# Side-chain swaps in a minibinder against a Hymenobacter DUF3828 protein

The target was a DUF3828 domain-containing protein from Hymenobacter.

Target sequence: MKQLQGPFLGAALLLTACSGPQEAKTDTRAPASPSPPAVSPSGSPAATVRAFLTWYLQHQAPLNSLPVVPARMDEDTTQVYAVDFHAVEDYVRLLQSSGTVSPIYLQAHRRYFQQCADSLRAHPQTDGFVNGLDYDHILYTQAGDIQTQIVLRSQPTRVTVGADTAQVVYRFTEQQMSEGPNLAFSLAVEQGRWMITAVRPLE

Starting binder sequence: MREVLRIFYFIIERLRKENVEPLLDELERALDEIPDSPLVREIREAIAATRAAKGKKRKQRKKIKELFDLLRQFYMEHYFNAQ

This is the structural model for those sequences.
Amino acid sequence: MKQLQGPFLGAALLLTACSGPQEAKTDTRAPASPSPPAVSPSGSPAATVRAFLTWYLQHQAPLNSLPVVPARMDEDTTQVYAVDFHAVEDYVRLLQSSGTVSPIYLQAHRRYFQQCADSLRAHPQTDGFVNGLDYDHILYTQAGDIQTQIVLRSQPTRVTVGADTAQVVYRFTEQQMSEGPNLAFSLAVEQGRWMITAVRPLE
Amino acid sequence: MREVLRIFYFIIERLRKENVEPLLDELERALDEIPDSPLVREIREAIAATRAAKGKKRKQRKKIKELFDLLRQFYMEHYFNAQ
């Protein structure tokens, strides 16, 4: 905890972070506006978030089984924990396969694993939970499958859409639920599609 | 019932990162409020195995993981299928 200033703080700083279509009903060819040439992205920010979470619900087990700290996976070893960056690239490649996340989000994961690697070199561990990797750092929870299903059965509490950026926010504490996360998804338009650039826990 | 599931969820979020003994105590109290079943018996056995591994960090972590998976199975079967 102290060597990382708390694993949540490190993850949140790396993964958080801080013009959408104004009119989905704009006629296909009608606007002869000379000023802003707006190309409306396909889908919506909320639809991208739901697609990512649907994908994540189905891929949590393979994602979490990747041996990013291999010594932790072997119960009979006393080897010093270290991050295996080949497994990190497999982790990133699996996230990329969802078709819903930006390279920005993927690079944030690489940076977080690098921070964990640096922390493990500075403060070696041979046993126990790995500081900074004992949570599902996608949704910041011990219960990612439960949390994902709760979110998928609900609606965002706030969606903010600009021309090429968006936020999708779930605040279950505002809904007086003890179960369910408080999360902000940041998105940007990439190649005509809404893509997730960050996922951040909210207080 | 809903209150038992709320207790299970609370424990699921904390079991792998907090002092386990108070969480096991709360879990046993919650199990007393629900009908027996093969899964409930497996959960009770996993609780006992976790307590028996106290002081053996690697062994207890393995037993905590097994208990954690059973609790998630129970929660998934009763919360989402009952909704």
């Amino acid at each position: 905890m102290k060597q990382l200033q708390g694993p949540f703080l490190g993850a949140a700083l790396l993964l958080t972070a801080c013009s959408g279509p104004q009119e989905a009903k704009t006629d296909t060819r009608a606007p002869a506006s000379p000023s802003p040439p707006a190309v409306s992205p396909s889908g919506s920010p909320a639809a991208t978030v739901r697609a990512f979470l649907t994908w994540y619900l189905q891929h949590q087990a393979p994602l979490n089984s990747l041996p990013v700290v291999p010594a932790r996976m072997d119960e009979d070893t006393t080897q010093v924990y270290a991050v295996d960056f080949h497994a990190v690239e497999d982790y990133v490649r699996l996230l990329q396969s969802s078709g819903t996340v930006s390279p920005i989000y993927l690079q944030a994961h690489r940076r977080y694993f690098q921070q964990c690697a640096d922390s493990l070199r500075a403060h070696p561990q041979t046993d126990g939970f790995v500081n900074g990797l004992d949570y599902d750092h996608i949704l910041y929870t011990q219960a990612g499958d439960i949390q994902t299903q709760i979110v998928l059965r609900s609606q965002p509490t706030r969606v903010t859409v600009g021309a090429d950026t968006a936020q999708v926010v779930y605040r279950f504490t505002e809904q007086q639920m003890s179960e369910g996360p408080n999360l902000a998804f940041s998105l940007a338009v990439e190649q005509g599609r809404w893509m997730i650039t960050a996922v951040r826990p909210l207080e | 019932m809903r209150e038992v599931l709320r207790i299970f969820y609370f424990i699921i979020e904390r079991l792998r990162k907090e002092n386990v003994e108070p969480l096991l105590d709360e879990l046993e109290r919650a199990l007393d409020e629900i009908p027996d079943s093969p899964l409930v018996r497996e959960i009770r056995e996993a609780i006992a195995a976790t307590r028996a591994a106290k002081g053996k960090k690697r062994k207890q972590r393995k037993k905590i993981k097994e208990l954690f998976d059973l609790l998630r199975q129970f929660y998934m079967e009763h919360y989402f299928n009952a909704q």

All structures and changes in binding described here were predicted rather than measured.

Round 1. Judged against the starting design, the I12Y/F68L variant's predicted hold on the target was far looser. Binder I12 had rested against target A143, and binder F68 against target Q142. The variant could not be placed reliably on the target, so its contacts offered no explanation.

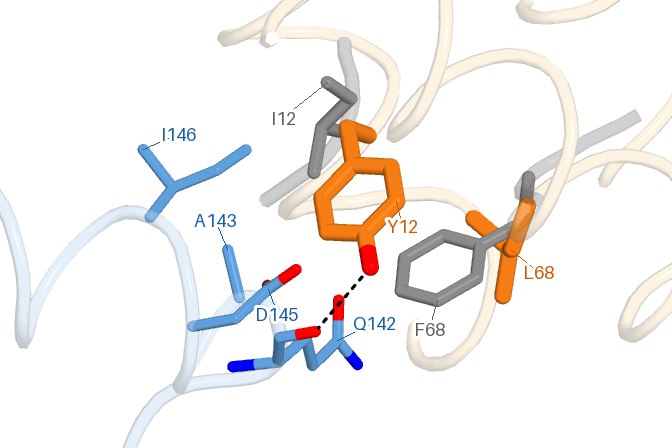
I12Y and F68L near target Q142 and A143, with old side chains in gray, new ones in orange and target residues in blue. Only one of the repeated predictions is pictured each time, with dashes for its possible hydrogen bonds; the description keeps to bonds found in a majority of the models.

Round 2. With M76E and F80K, predicted binding got much worse. Binder M76 and F80 had both covered target I146 and Q149, with M76 also reaching D145 and F80 reaching I150 and R153. No dependable arrangement emerged, possibly because two charged side chains suited this partly hydrophobic surface poorly.

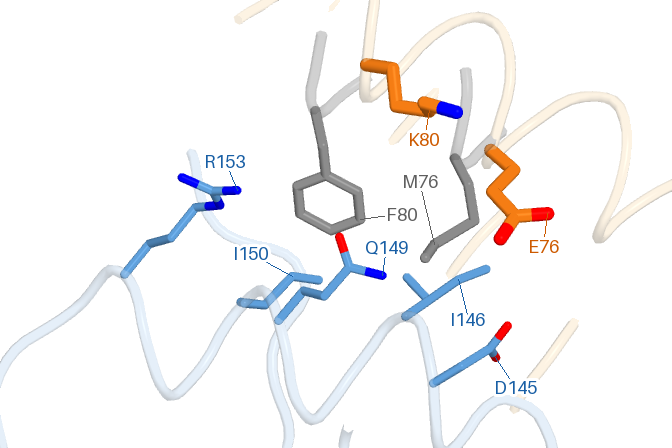
M76E and F80K beside target D145, I146, Q149, I150 and R153.

Round 3. All told, the Y9F/M76K variant was predicted to bind more strongly, and it became the current lead. Without its hydroxyl, binder residue 9 gave up a hydrogen bond to target Q147 but nestled among A143, I146, Q147 and E179. Binder K76 formed a salt bridge with target D145, which methionine could not do. Either swap could have supplied the gain.

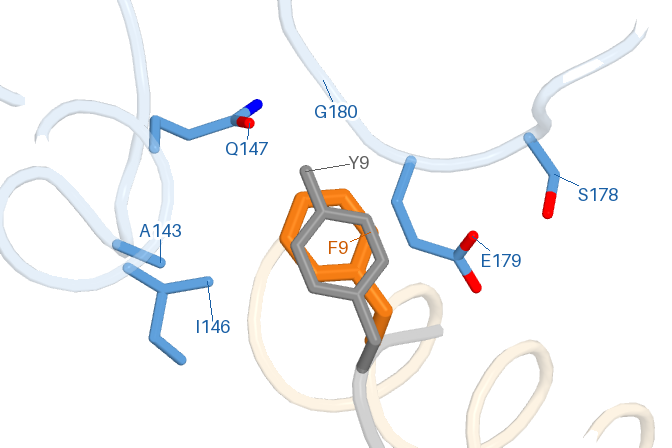
Y9F among target A143, I146, Q147 and E179.

Round 4. Introduced into the current lead, R6K and R16M left predicted affinity about the same and were not kept. Binder residue 6 only grazed target E179 in either form. Binder M16 still lay against target F129 but lacked arginine's hydrogen bond to Q142, suggesting that this bond was dispensable here.

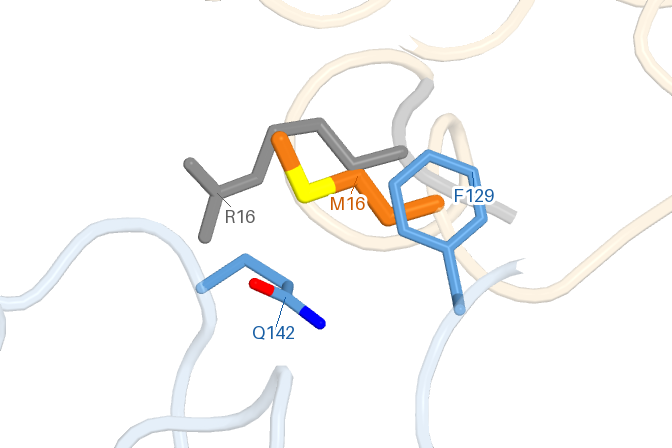
R16M beside target F129 and Q142.

Round 5. Per the model, R6F with R16P probably impaired recognition of the target. Binder F6 remained peripheral, while P16 touched target F129 and Q142 without the hydrogen bond. That bond had seemed dispensable with methionine, so proline's backbone constraint or an exposed phenylalanine was a likelier cause.

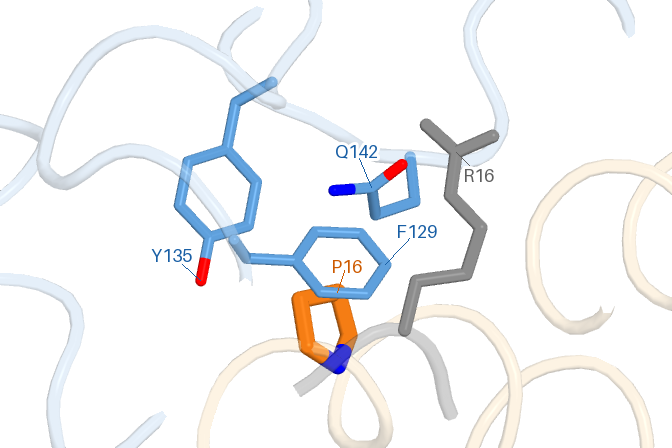
R16P near target F129, Y135 and Q142.

Round 6. For Y75L with F80R, the predicted outcome was far worse. Binder L75 retained target I146 but lost E179. Binder R80 found no lasting partner, whereas phenylalanine had spanned target I146, Q149, I150 and R153. The binder also shifted position, suggesting that one or both rings had helped seat it.

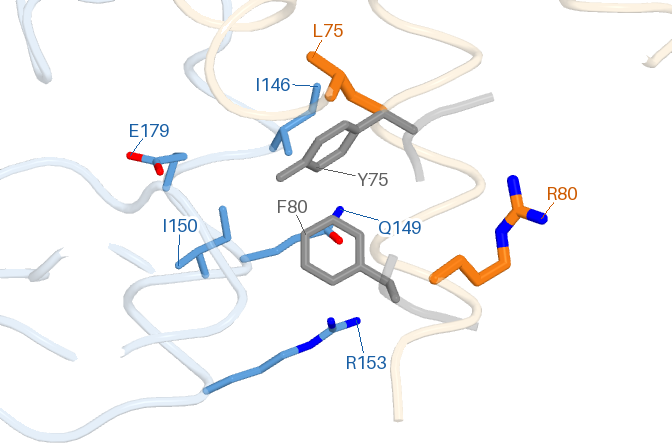
Y75L and F80R with target I146, Q149, I150, R153 and E179.

Round 7. Judged against the current lead, the R61K/F68Q variant's predicted hold was far firmer, and both swaps were carried forward. Binder R61 had only skimmed the target, whereas K61 settled against target G128 and F129 and hydrogen-bonded to the G128 backbone. Binder Q68 replaced ring packing on target Q142 with a hydrogen bond, plausibly a better match for an amide. Binder R2 also gained a salt bridge to target E179. The two swaps' contributions could not be separated.

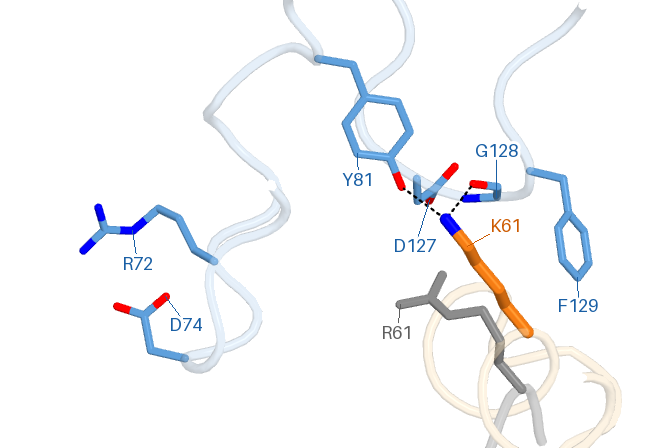
R61K near target R72, D74, Y81, D127, G128 and F129.

Round 8. When it came to E13K and R72L, modelled binding got much worse. Binder K13 lost glutamate's hydrogen bonds to target T141 and Q142. Binder L72 touched target A143 and I146 but could replace neither arginine's salt bridge to D145 nor its hydrogen bond to the Q142 backbone. Both swaps thus removed polar links that may have anchored the binder.

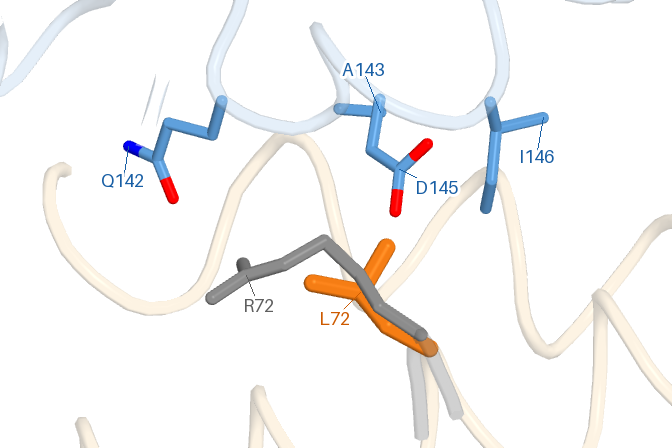
Binder R72L beside target Q142, A143, D145 and I146.

Round 9. Overall, the F9H/R58H variant was expected to bind more weakly. The smaller, more polar binder H9 hardly reached the target surface that F9 had covered. Binder H58 exchanged arginine's hydrogen bonds to the target backbone at D76 and T126 for bonds to D74 and D127. Reduced packing was a plausible cause.

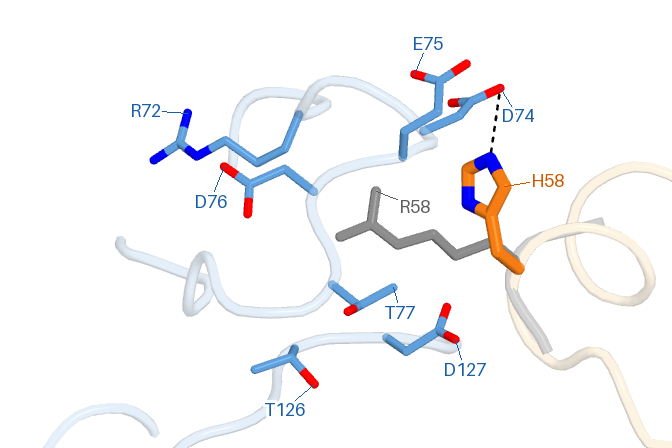
R58H among target D74, E75, D76, T126 and D127.

Round 10. Introduced together, I12Y and K61V gave a severely compromised predicted affinity. Binder V61 stayed against target G128 and F129, but its side chain could not hydrogen-bond to G128. Binder Y12 gained a bond to the target Q142 backbone while binder R72 lost its own, so the tyrosine may merely have displaced an existing interaction.

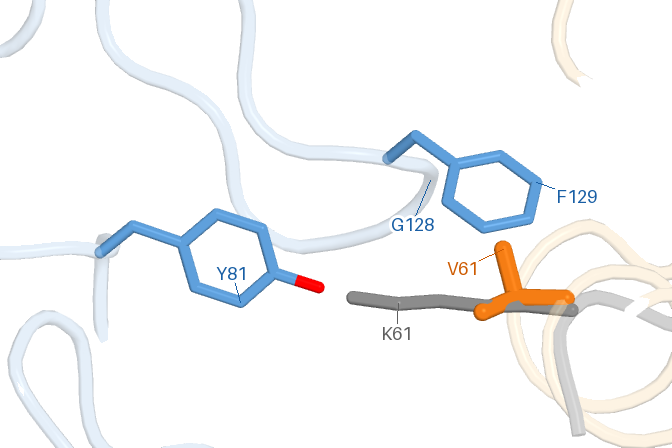
K61V beside target Y81, G128 and F129.

Round 11. According to the model, R14L with R72Y probably impaired recognition greatly. Binder R14 had only brushed target Q142, whereas binder R72 had engaged Q142, D145 and I146. This made R72Y the likelier cause, although the variant yielded no trustworthy structure of the complex.

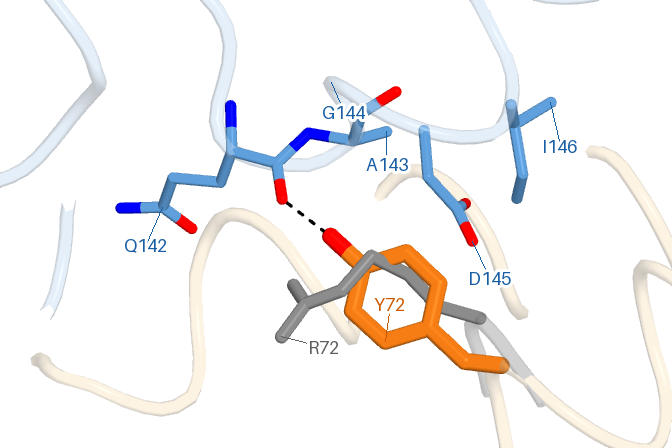
Binder R72Y near target Q142, A143, D145 and I146.

Round 12. For F9I with K76G, the computed verdict was far worse. Binder I9 kept only I146 among the ring's target partners, and G76 lost the salt bridge to target D145. Glycine may also have destabilized the binder's fourth helix.

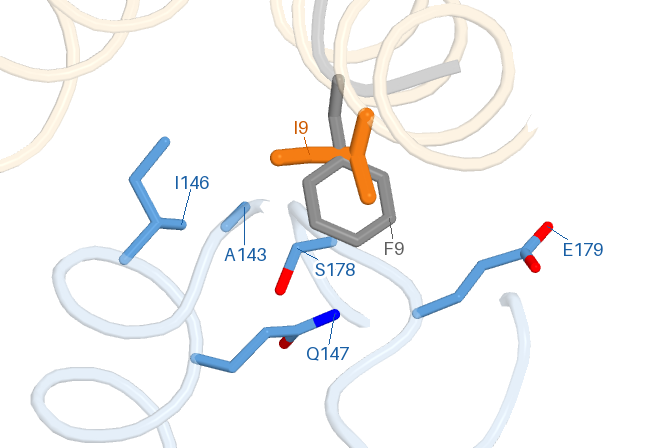
F9I among target A143, I146, Q147 and E179.

Round 13. Compared with the current lead, the K65L/Y75N variant's modelled grip was much looser. Binder residue 65 still leaned on target F129. The short binder N75, however, scarcely reached target I146 and lost tyrosine's packing and hydrogen bond with E179. The salt bridge from binder R72 to target D145 also disappeared, perhaps adding to the cost.

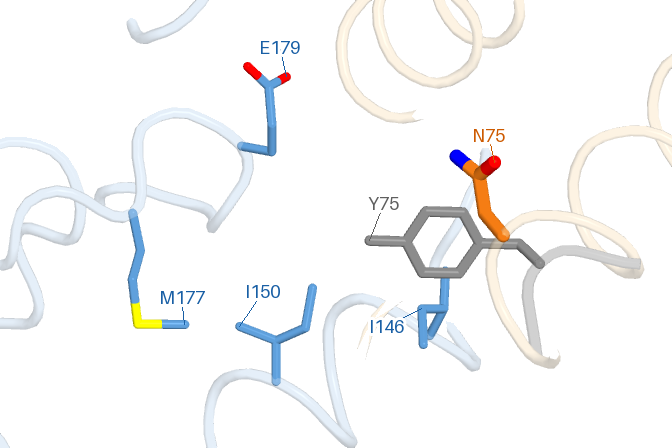
Y75N with target I146, I150, M177 and E179.

Round 14. With R16D and F80Y, predicted binding got far worse. Binder D16 retained target F129 and Q142 but lost contact with D134, a fellow acid. Binder Y80 hydrogen-bonded to target R153 yet left I146, Q149 and I150, suggesting that even an added hydroxyl could draw the ring off that patch.

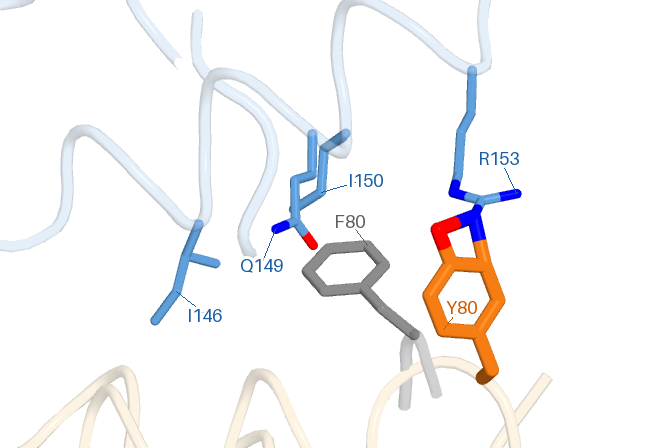
F80Y beside target I146, Q149, I150 and R153.

Round 15. All told, the R72L/F80D variant was computed to bind much more weakly. Binder L72 again lacked the polar links to target Q142 and D145. Binder D80 made a salt bridge with target R153, which apparently could not offset those losses and the missing aromatic packing.

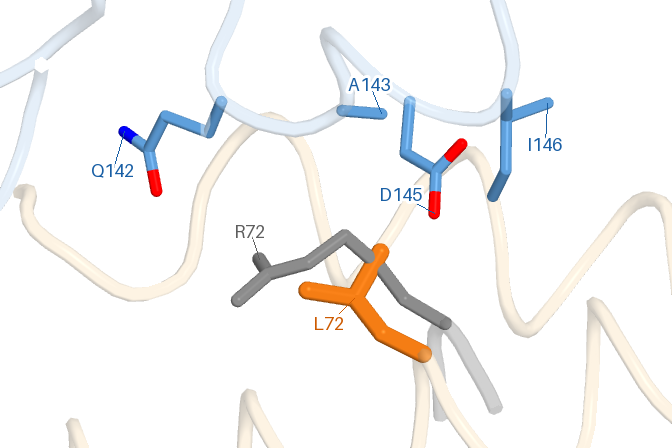
Binder R72L with target Q142, A143, D145 and I146.

Round 16. Placed in the current lead, Q68S and R72W gave a sharply reduced predicted affinity. Both original binder residues had hydrogen-bonded to target Q142, and the arginine had also paired with D145. Serine's short reach and tryptophan's uncharged bulk may have disrupted these links, but the variant's placement was too uncertain to tell.

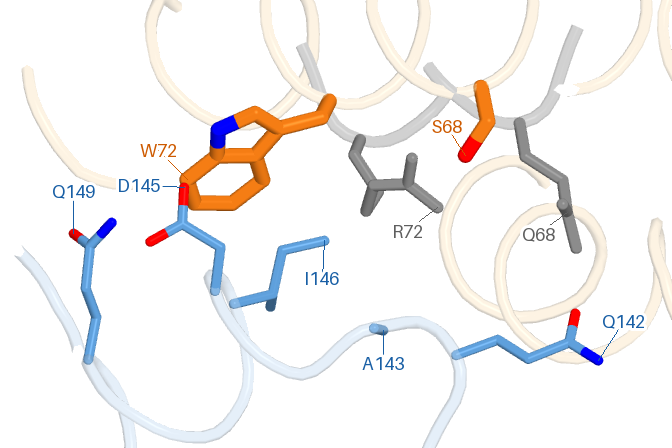
Binder Q68S and R72W near target Q142, D145, I146 and Q149.

Round 17. Per the model, R6T with K76E probably weakened recognition. Binder T6 gained a hydrogen bond to target E179, but E76 put a negative charge beside target D145, where lysine had formed a salt bridge. The resulting repulsion plausibly outweighed the new bond.

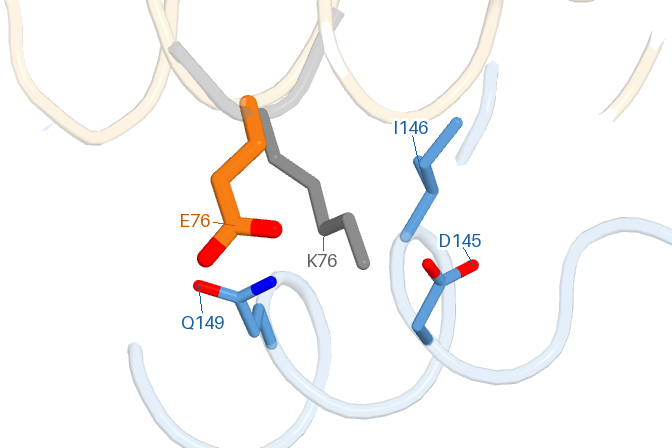
K76E beside target D145, I146 and Q149.

The best design came from round 7. It carried Y9F, R61K, F68Q and M76K, and was predicted to bind far better than the starting design, with a confidently modelled interface.

Final binder sequence: MREVLRIFFFIIERLRKENVEPLLDELERALDEIPDSPLVREIREAIAATRAAKGKKRKQKKKIKELQDLLRQFYKEHYFNAQ

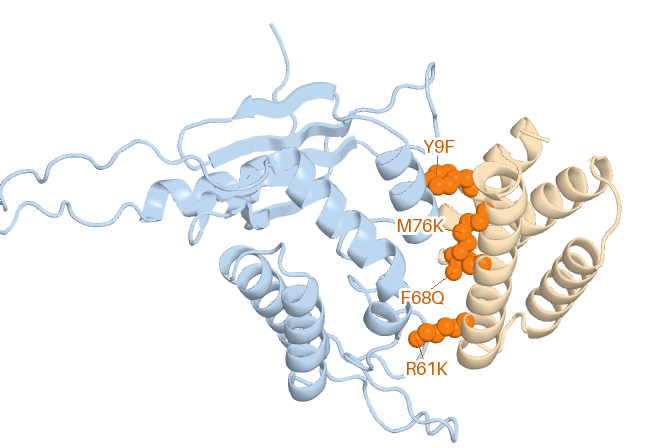
The final complex, with the target in pale blue, the binder in pale orange and the side chains changed by Y9F, R61K, F68Q and M76K as orange spheres.

The predictions favored a binder that surrounded target I146 with aromatic rings: phenylalanine at binder positions 9 and 80, and tyrosine at 75. Beside these, they favored positive charges facing target D145, supplied by binder R72 and K76. Along the target's loops they favored hydrogen-bonding side chains, with binder E13 meeting T141 and Q142, binder Q68 meeting Q142, and binder K61 and R58 reaching the backbone at G128 and at D76 and T126, respectively. Binder positions 6 and 16 tolerated lysine and methionine.

The predictions disfavored replacing binder R72 with leucine or an aromatic residue, shrinking the side chains at 9 or 75, adding a charge or hydroxyl at 80, and placing glutamate at 76 or tyrosine at 12. A new hydrogen bond or salt bridge often failed to compensate for lost packing or charge pairing. Because every swap was made alongside another, these preferences for single positions remained inferences.